Side-chain substitutions in a minibinder against a GyrI-like protein

The target is a GyrI-like small molecule binding domain-containing protein from Spirosoma, or possibly one domain of it.

Target sequence: MYIERDKYDQLPFAIQTGALQLWGTLLASYQQANELHQLYQFNDFLAELHYNQQQQVVGISTFPVLIN

Starting binder sequence: MSKEEEEREEREELKGRLKLYIAALENLEEQAKDSEEIAEEAREVREDAETYLAEADDMEVDELAEIVEDIRASISEILRRIREARAAQ

Predicted complex (target, then binder):
């Protein structure tokens, strides 16, 4: 599944999260103070997800992966 | 919230990101095990990140933020090299 980073950034949180869970590659997860943090690779970018203590997504940041 | 409290919270957030990136680099080392050069780079970046994490409480917040972003950028570059190497096979 391919979605450009700029288009991805405009999607609602629920859709962004679902896309990562269905089609992304989980690189790492880390839990601090009962808040889960995840790093995904998706298409040509990285996405960091931050869940609150109630397991609701409260933040998503994307970063490009440079491709020659 | 005071300036000092804001910096303490930001430092803890940056340390959390660094821990996340260290875990990601461990994954990338395994993904790159068939390429000694790429795996060595991932290991070196992870070891640097672990050192920075141990020193994080002694750094200025702005300095730590720059280091965390540099580590993230290295992760992006290592991932690109892994994908490029696989495509060449």
């Amino acid at each position: 599944m391919y979605i450009e980073r700029d288009k991805y950034d405009q999607l609602p949180f629920a859709i962004q999260t679902g896309a990562l869970q269905l089609w992304g590659t989980l690189l790492a997860s880390y839990q601090q103070a009962n808040e889960l943090h995840q790093l995904y690779q998706f298409n040509d970018f990285l996405a960091e997800l931050h869940y609150n203590q109630q397991q609701q997504v409260v933040g998503i940041s994307t970063f490009p992966v440079l491709i020659n | 919230m005071s300036k000092e409290e804001e910096e303490r919270e930001e430092r803890e957030e940056l340390k959390g990101r660094l821990k996340l990136y260290i875990a990601a680099l461990e994954n990338l080392e395994e993904q790159a095990k068939d390429s000694e050069e790429i795996a060595e780079e991932a290991r070196e970046v992870r070891e640097d990140a672990e050192t920075y994490l141990a020193e994080a409480d002694d750094m200025e917040v702005d300095e730590l933020a720059e280091i965390v972003e540099d580590i993230r950028a290295s992760i992006s570059e290592i991932l690109r090299r892994i994908r490029e190497a696989r495509a060449a096979q």

All structures here are computed, and every outcome comes from assessing a modelled interface rather than from measurement.

The first mutant of the binder, E12->V/Y21->D, is predicted to bind more weakly than the starting design, which remains the incumbent. Both positions lie in helix 1. Residue 12 only grazes target Q32 in either form, whereas Y21 rests against target L39 and E48 and hydrogen-bonds to the latter. Aspartate keeps just a faint contact with target L39. Replacing a ring with a short acid near a glutamate is the likelier cause of the loss, despite new contacts elsewhere.

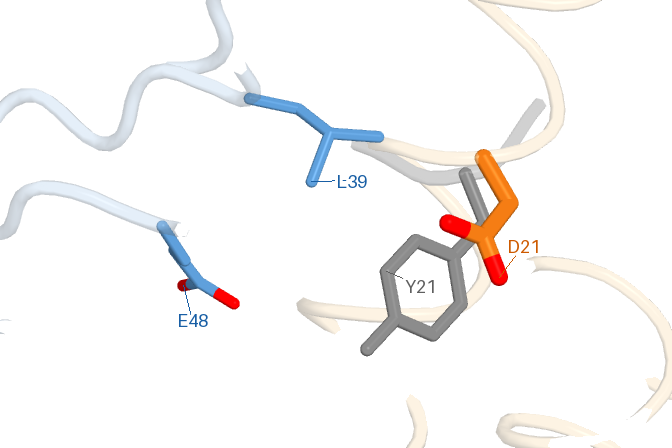
Binder Y21->D beside target L39 and E48, with the old side chain in gray, the new one in orange and target residues in blue. In every panel, a dashed line is a polar contact in that particular model; the description keeps to bonds found in a majority of the models.

A24->L/S76->P is predicted to be severely damaging. In the incumbent, A24 of helix 1 lightly touches target L27, A28 and L39, while S76 of helix 3 lies against target V65. The mutant cannot be placed reliably on the target. Leucine may crowd a tight space, and proline, which lacks a backbone amide hydrogen, may disrupt its helix.

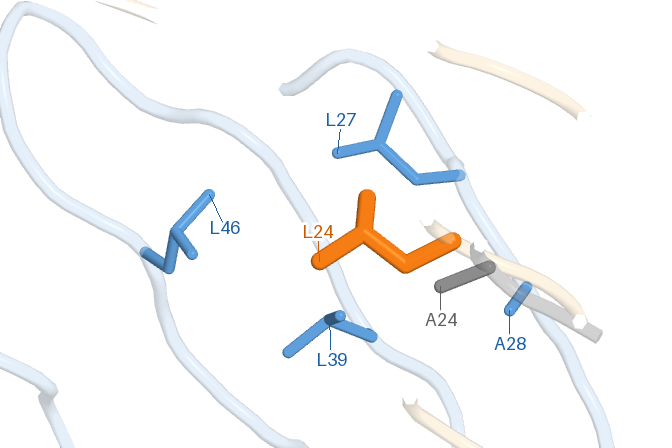
Binder A24->L with target L27, A28, L39 and L46.

S76->T/L79->V is expected to enhance affinity and becomes the incumbent. In helix 3, threonine keeps the serine's contact with target V65 and adds target L46, while valine keeps the leucine's contact with target Q41 and adds target V65. Both new side chains branch at the beta carbon, and nonpolar bulk close to the backbone plausibly suits this largely hydrophobic patch. Their separate contributions are unknown.

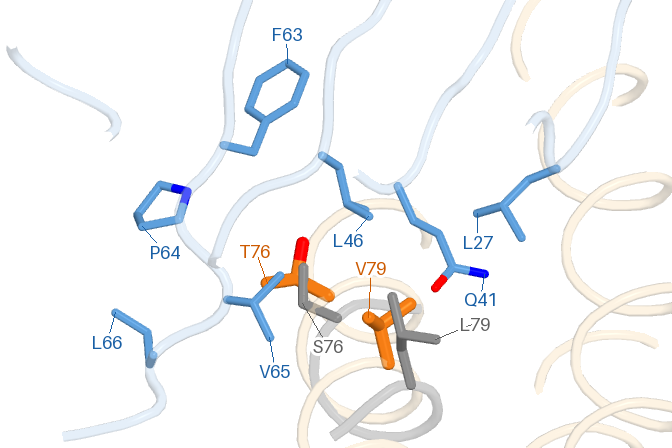
Binder S76->T/L79->V among target residues including Q41, L46 and V65.

A large drop in affinity is predicted for G16->Q/N27->V, and the model finds no dependable binding arrangement. In helix 1 of the incumbent, G16 sits lightly against target Y30 and Q32, and N27 hydrogen-bonds to the backbone of target L27. A valine side chain cannot make that bond, which may explain the loss, although the glutamine could also contribute.

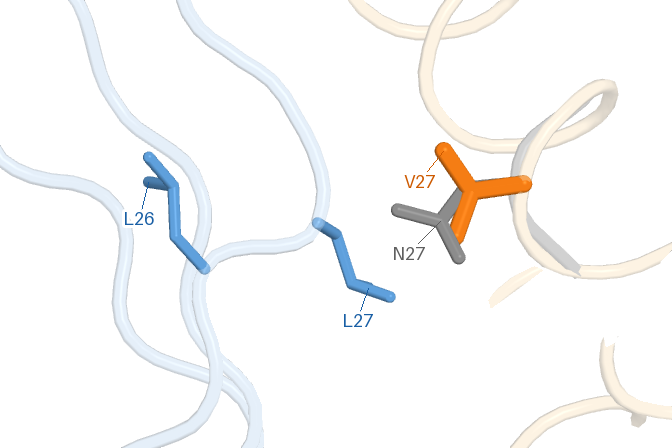
Binder N27->V, laid onto the incumbent's pose, beside target L26 and L27.

The helix 3 mutant I75->Q/R83->L is predicted to bind much more weakly. I75 only brushes target L46, and glutamine makes similarly slight contact with target L39 and L46. At position 83, a hydrogen bond to the backbone of target N43 gives way to leucine packing against target I67. The lost bond may matter, as may a polar amide in nonpolar surroundings at position 75.

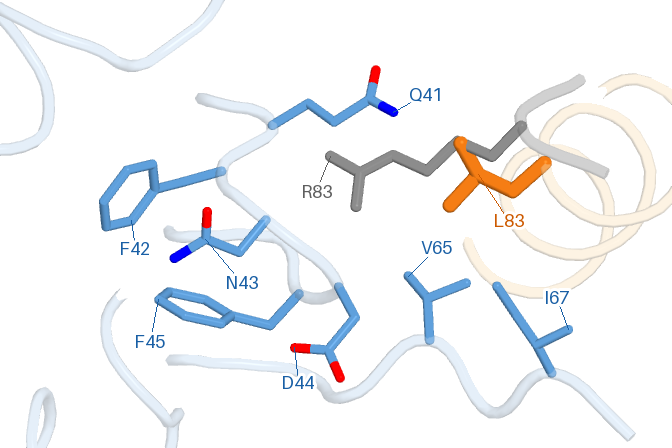
Binder R83->L with nearby target residues including N43, D44 and I67.

Y21->R/R72->Y is expected to reduce affinity sharply. It removes the tyrosine that packs and hydrogen-bonds with target E48, along with the helix 3 arginine that leans on target F63, and no credible complex emerges. Arginine might seem a natural partner for the target glutamate, but a complementary charge is apparently not enough in this combination.

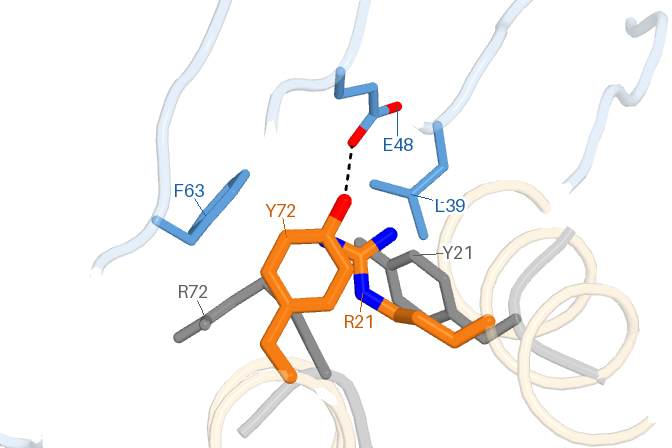
Binder Y21->R/R72->Y with target L39, E48 and F63.

Y21->A/A24->I is also predicted to be highly damaging, leaving the binder's placement uncertain. The pair moves bulk one turn along helix 1. Alanine cannot reproduce the tyrosine's interactions with target E48, and isoleucine may be too large for the space beside target L27, A28 and L39. Either substitution could account for the result.

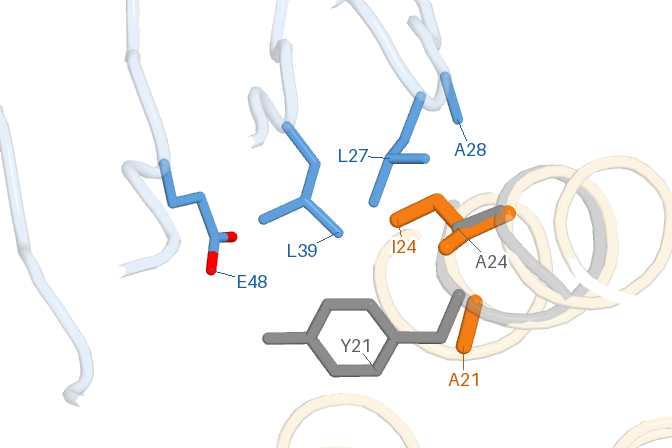
Binder Y21->A/A24->I, superimposed on the incumbent's pose, with target L27, A28, L39 and E48.

The single substitution R17->I is predicted to be tolerated, with no gain to displace the incumbent. R17, in helix 1, forms a salt bridge with target E48, which isoleucine scarcely reaches. A backbone hydrogen bond between binder E12 and target Q32 also disappears. The salt bridge seems to contribute little overall, perhaps because pairing the charges only just repays the cost of removing their water.

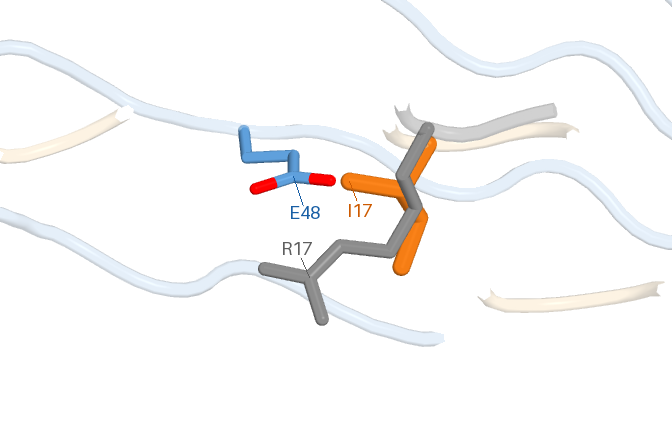
Binder R17->I beside target E48.

With Y21->F alone, the binder is predicted to bind more weakly. Phenylalanine lacks only the tyrosine's hydroxyl, yet it loses both the hydrogen bond and the packing with target E48, resting on target L39 instead. This isolated change suggests that the hydroxyl is valuable, and that target E48 is better served by binder Y21 than by the salt bridge from R17.

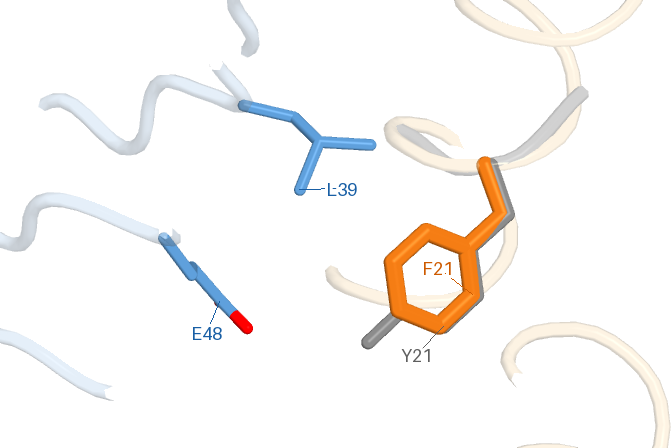
Binder Y21->F beside target L39 and E48.

K19->M/A24->K is expected to reduce affinity greatly, and it yields no trustworthy pose. In helix 1 of the incumbent, K19 lies against target Y30, a contact methionine could plausibly keep. Lysine at position 24, however, brings length and charge toward the nonpolar target residues L27, A28 and L39. Three larger replacements for A24 have now accompanied severe predicted losses. This suggests limited room, though each came with a second substitution.

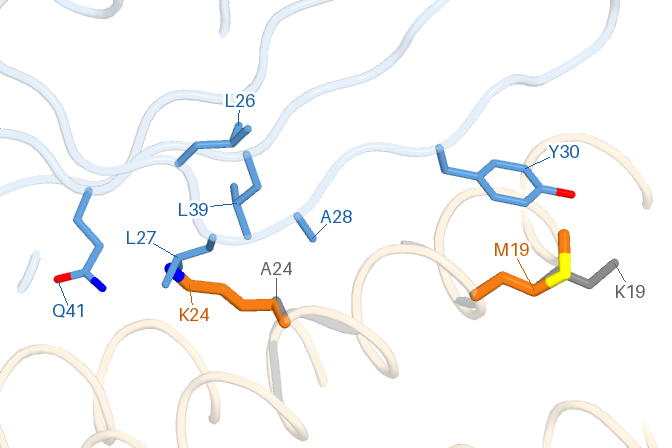
Binder K19->M/A24->K, laid onto the incumbent's pose, with target residues including L27, A28, Y30 and L39.

Weaker binding is predicted for E13->Y/L28->M. Both helix 1 positions are peripheral. Residue 13 trades a glancing contact with target Q32 for one with target H37, and residue 28 loses its light touch on target L27. Such small differences do not clearly explain the result.

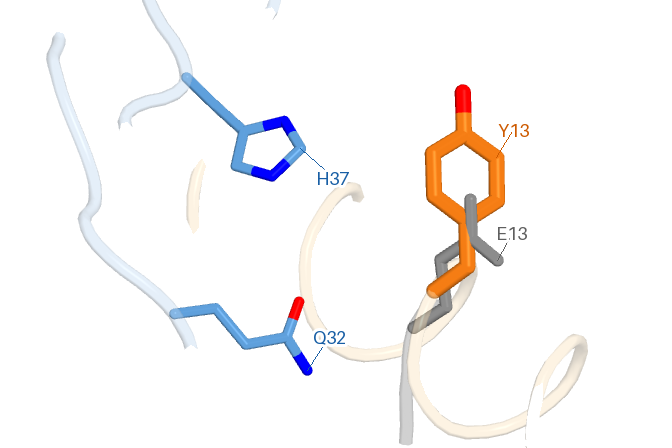
Binder E13->Y near target Q32 and H37.

G16->F/R17->A leaves predicted affinity about the same and is not kept. Where glycine hardly meets the target, phenylalanine packs against target Y30, Q32, E35 and H37, while alanine gives up the salt bridge to target E48. The binder shifts, so that its K19 hydrogen-bonds to target Q32 in place of its E12, and its V79 reaches target L27. Gains and losses may cancel, and a broader contact surface evidently need not improve the prediction.

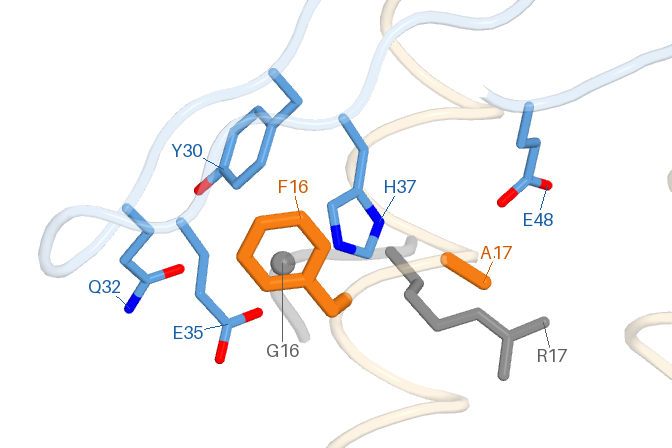
Binder G16->F/R17->A with target Y30, Q32, E35, H37 and E48.

A23->L is predicted to be advantageous and is carried forward. The alanine, in helix 1, only skims target L27 and A28, but leucine extends far enough to pack against target Y30. As the sole substitution, it earns the credit, probably by covering part of the aromatic ring with nonpolar surface. Neighbouring residues in a helix point about 100 degrees apart, which may be why position 23 accepts bulk that position 24 seems to resist.

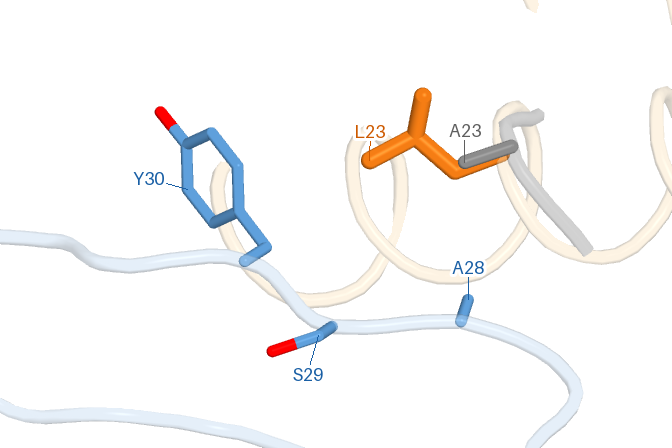
Binder A23->L beside target A28, S29 and Y30.

K19->G/R83->M is predicted to bind more tightly still, making it the new incumbent. At this stage K19 both packs and hydrogen-bonds with target Y30, and R83 lies against target D44. Glycine retains only a trace of the Y30 contact, and methionine lightly touches target Q41, N43 and V65. The contacts do not explain the gain. Removing two flexible, charged side chains might lower the cost of burial, but neither substitution can be credited alone.

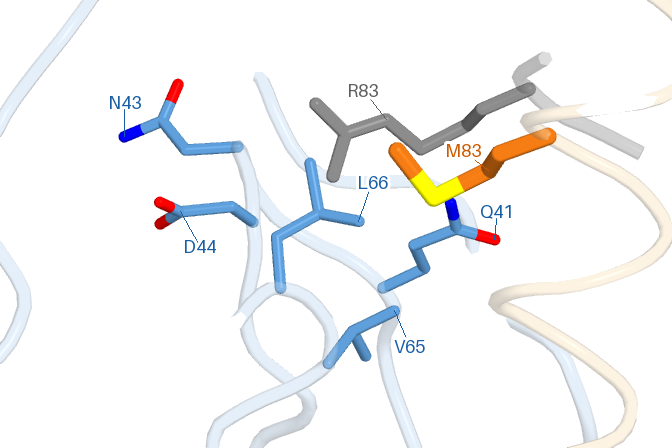
Binder R83->M with target Q41, N43, D44, V65 and L66.

G19->H/S35->F is predicted to be neutral, so the incumbent stands. Histidine restores packing against target Y30, while binder position 35, in a loop, makes no lasting contact with the target as either serine or phenylalanine.

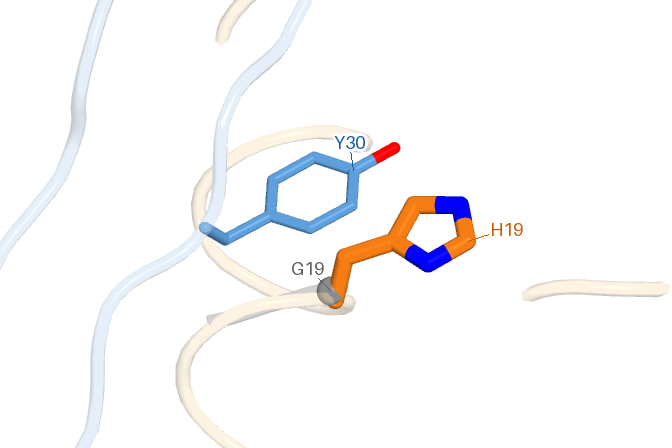
Binder G19->H, from the G19->H/S35->F mutant, beside target Y30.

Little change in affinity is expected from G19->H/E63->D, which is likewise set aside. Histidine again meets target Y30. Binder residue 63, in helix 3, keeps its charge and has no stable target contact before or after shortening.

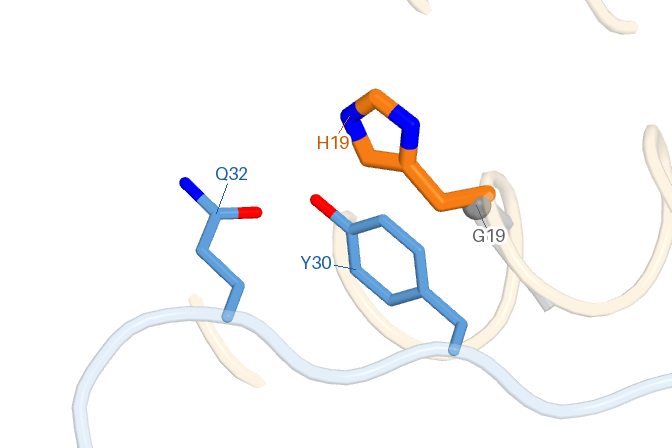
Binder G19->H, from the G19->H/E63->D mutant, with target Y30 and Q32.

G19->H by itself is predicted to be tolerated without benefit, and glycine stays. The same packing against target Y30 appears, so the substitutions at binder positions 35 and 63 are unlikely to be masking a gain. With binder L23 already on that ring in the incumbent, further contact from position 19 may have little to add.

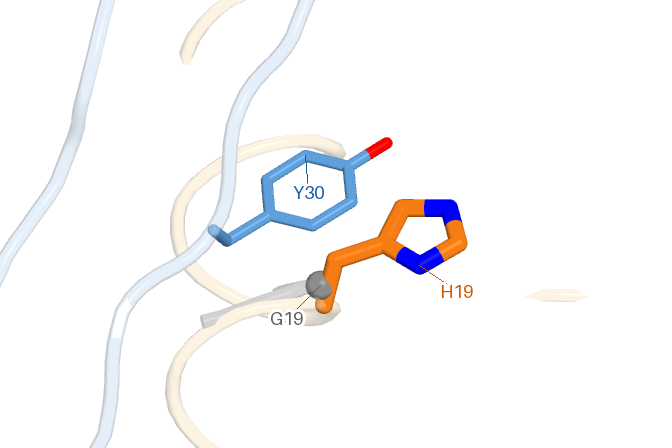
Binder G19->H beside target Y30.

G19->L/N27->R is predicted to be damaging. Leucine at position 19 packs against target Y30, but binder L23 loses its own contact with that ring. Arginine lies against target L27 without the backbone hydrogen bond that asparagine makes. The missing bond, competition between the leucines, or both could be responsible.

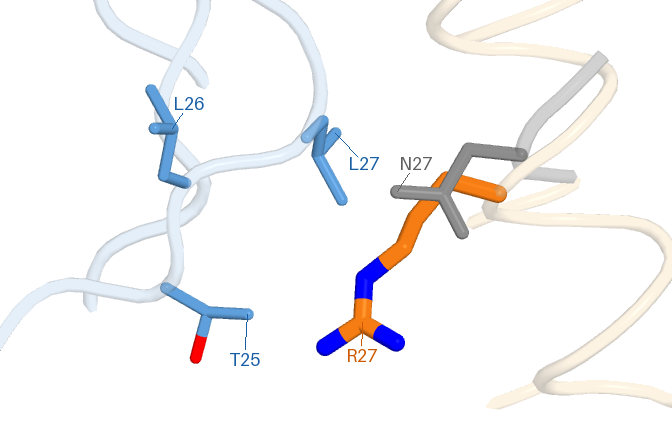
Binder N27->R with target T25, L26 and L27.

R17->H/L23->I is expected to reduce affinity. Histidine replaces the salt bridge to target E48 with a hydrogen bond, and isoleucine contacts target A28 as well as Y30. In helix 3, T76 gains packing with target L46 while R80 loses it with target V65. Because position 17 tolerates other replacements, suspicion falls on isoleucine, whose beta branch may fit position 23 less well, but the pair does not establish this.

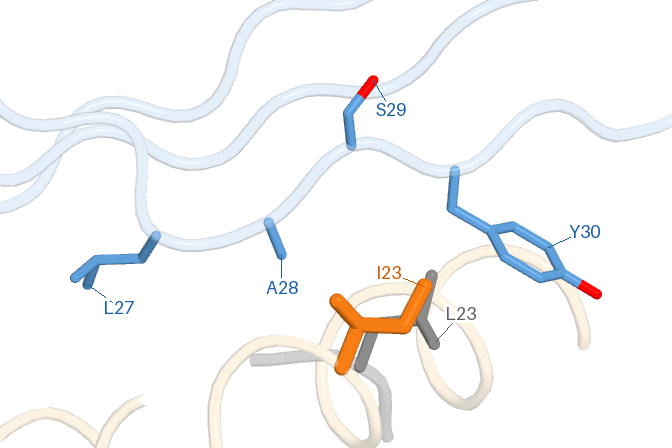
Binder L23->I with target L27, A28, S29 and Y30.

The best design overall carries K19->G/A23->L/S76->T/L79->V/R83->M. It is predicted to bind far more tightly than the starting design, and its interface is modelled with confidence.

Final binder sequence: MSKEEEEREEREELKGRLGLYILALENLEEQAKDSEEIAEEAREVREDAETYLAEADDMEVDELAEIVEDIRASITEIVRRIMEARAAQ

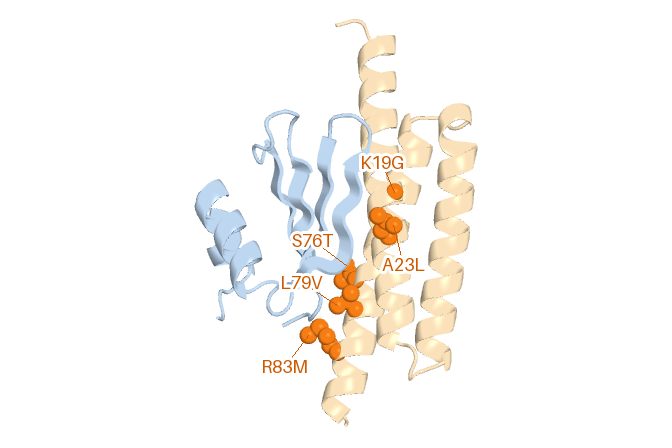
The whole final complex, with the target in pale blue, the binder in pale orange and the side chains that differ from the start as orange spheres.

The predictions favor a binder that lays two helices across the target's strands and an adjoining loop, combining nonpolar packing with specific hydrogen bonds. In helix 1, L20 sits among target A28 to Y30, H37 to L39 and E48, and looks central, although it is never varied. Position 21 favors tyrosine, with its hydroxyl available to target E48, and position 23 favors leucine against target Y30. Asparagine at position 27 appears worth keeping for its bond to the backbone of target L27. The salt bridge from position 17 seems dispensable, and position 19 needs no side chain.

In helix 3, the predictions favor the compact pair T76 and V79 against target Q41, L46 and V65, flanked by binder R72 on target F63 and binder R80 on target V65 and L66. Methionine at position 83 is favored together with glycine at 19. The clearest thing to avoid is replacing Y21. On the less certain evidence of paired substitutions, the predictions also discourage enlarging A24, removing the hydrogen bond from N27, making position 75 polar and putting proline at position 76.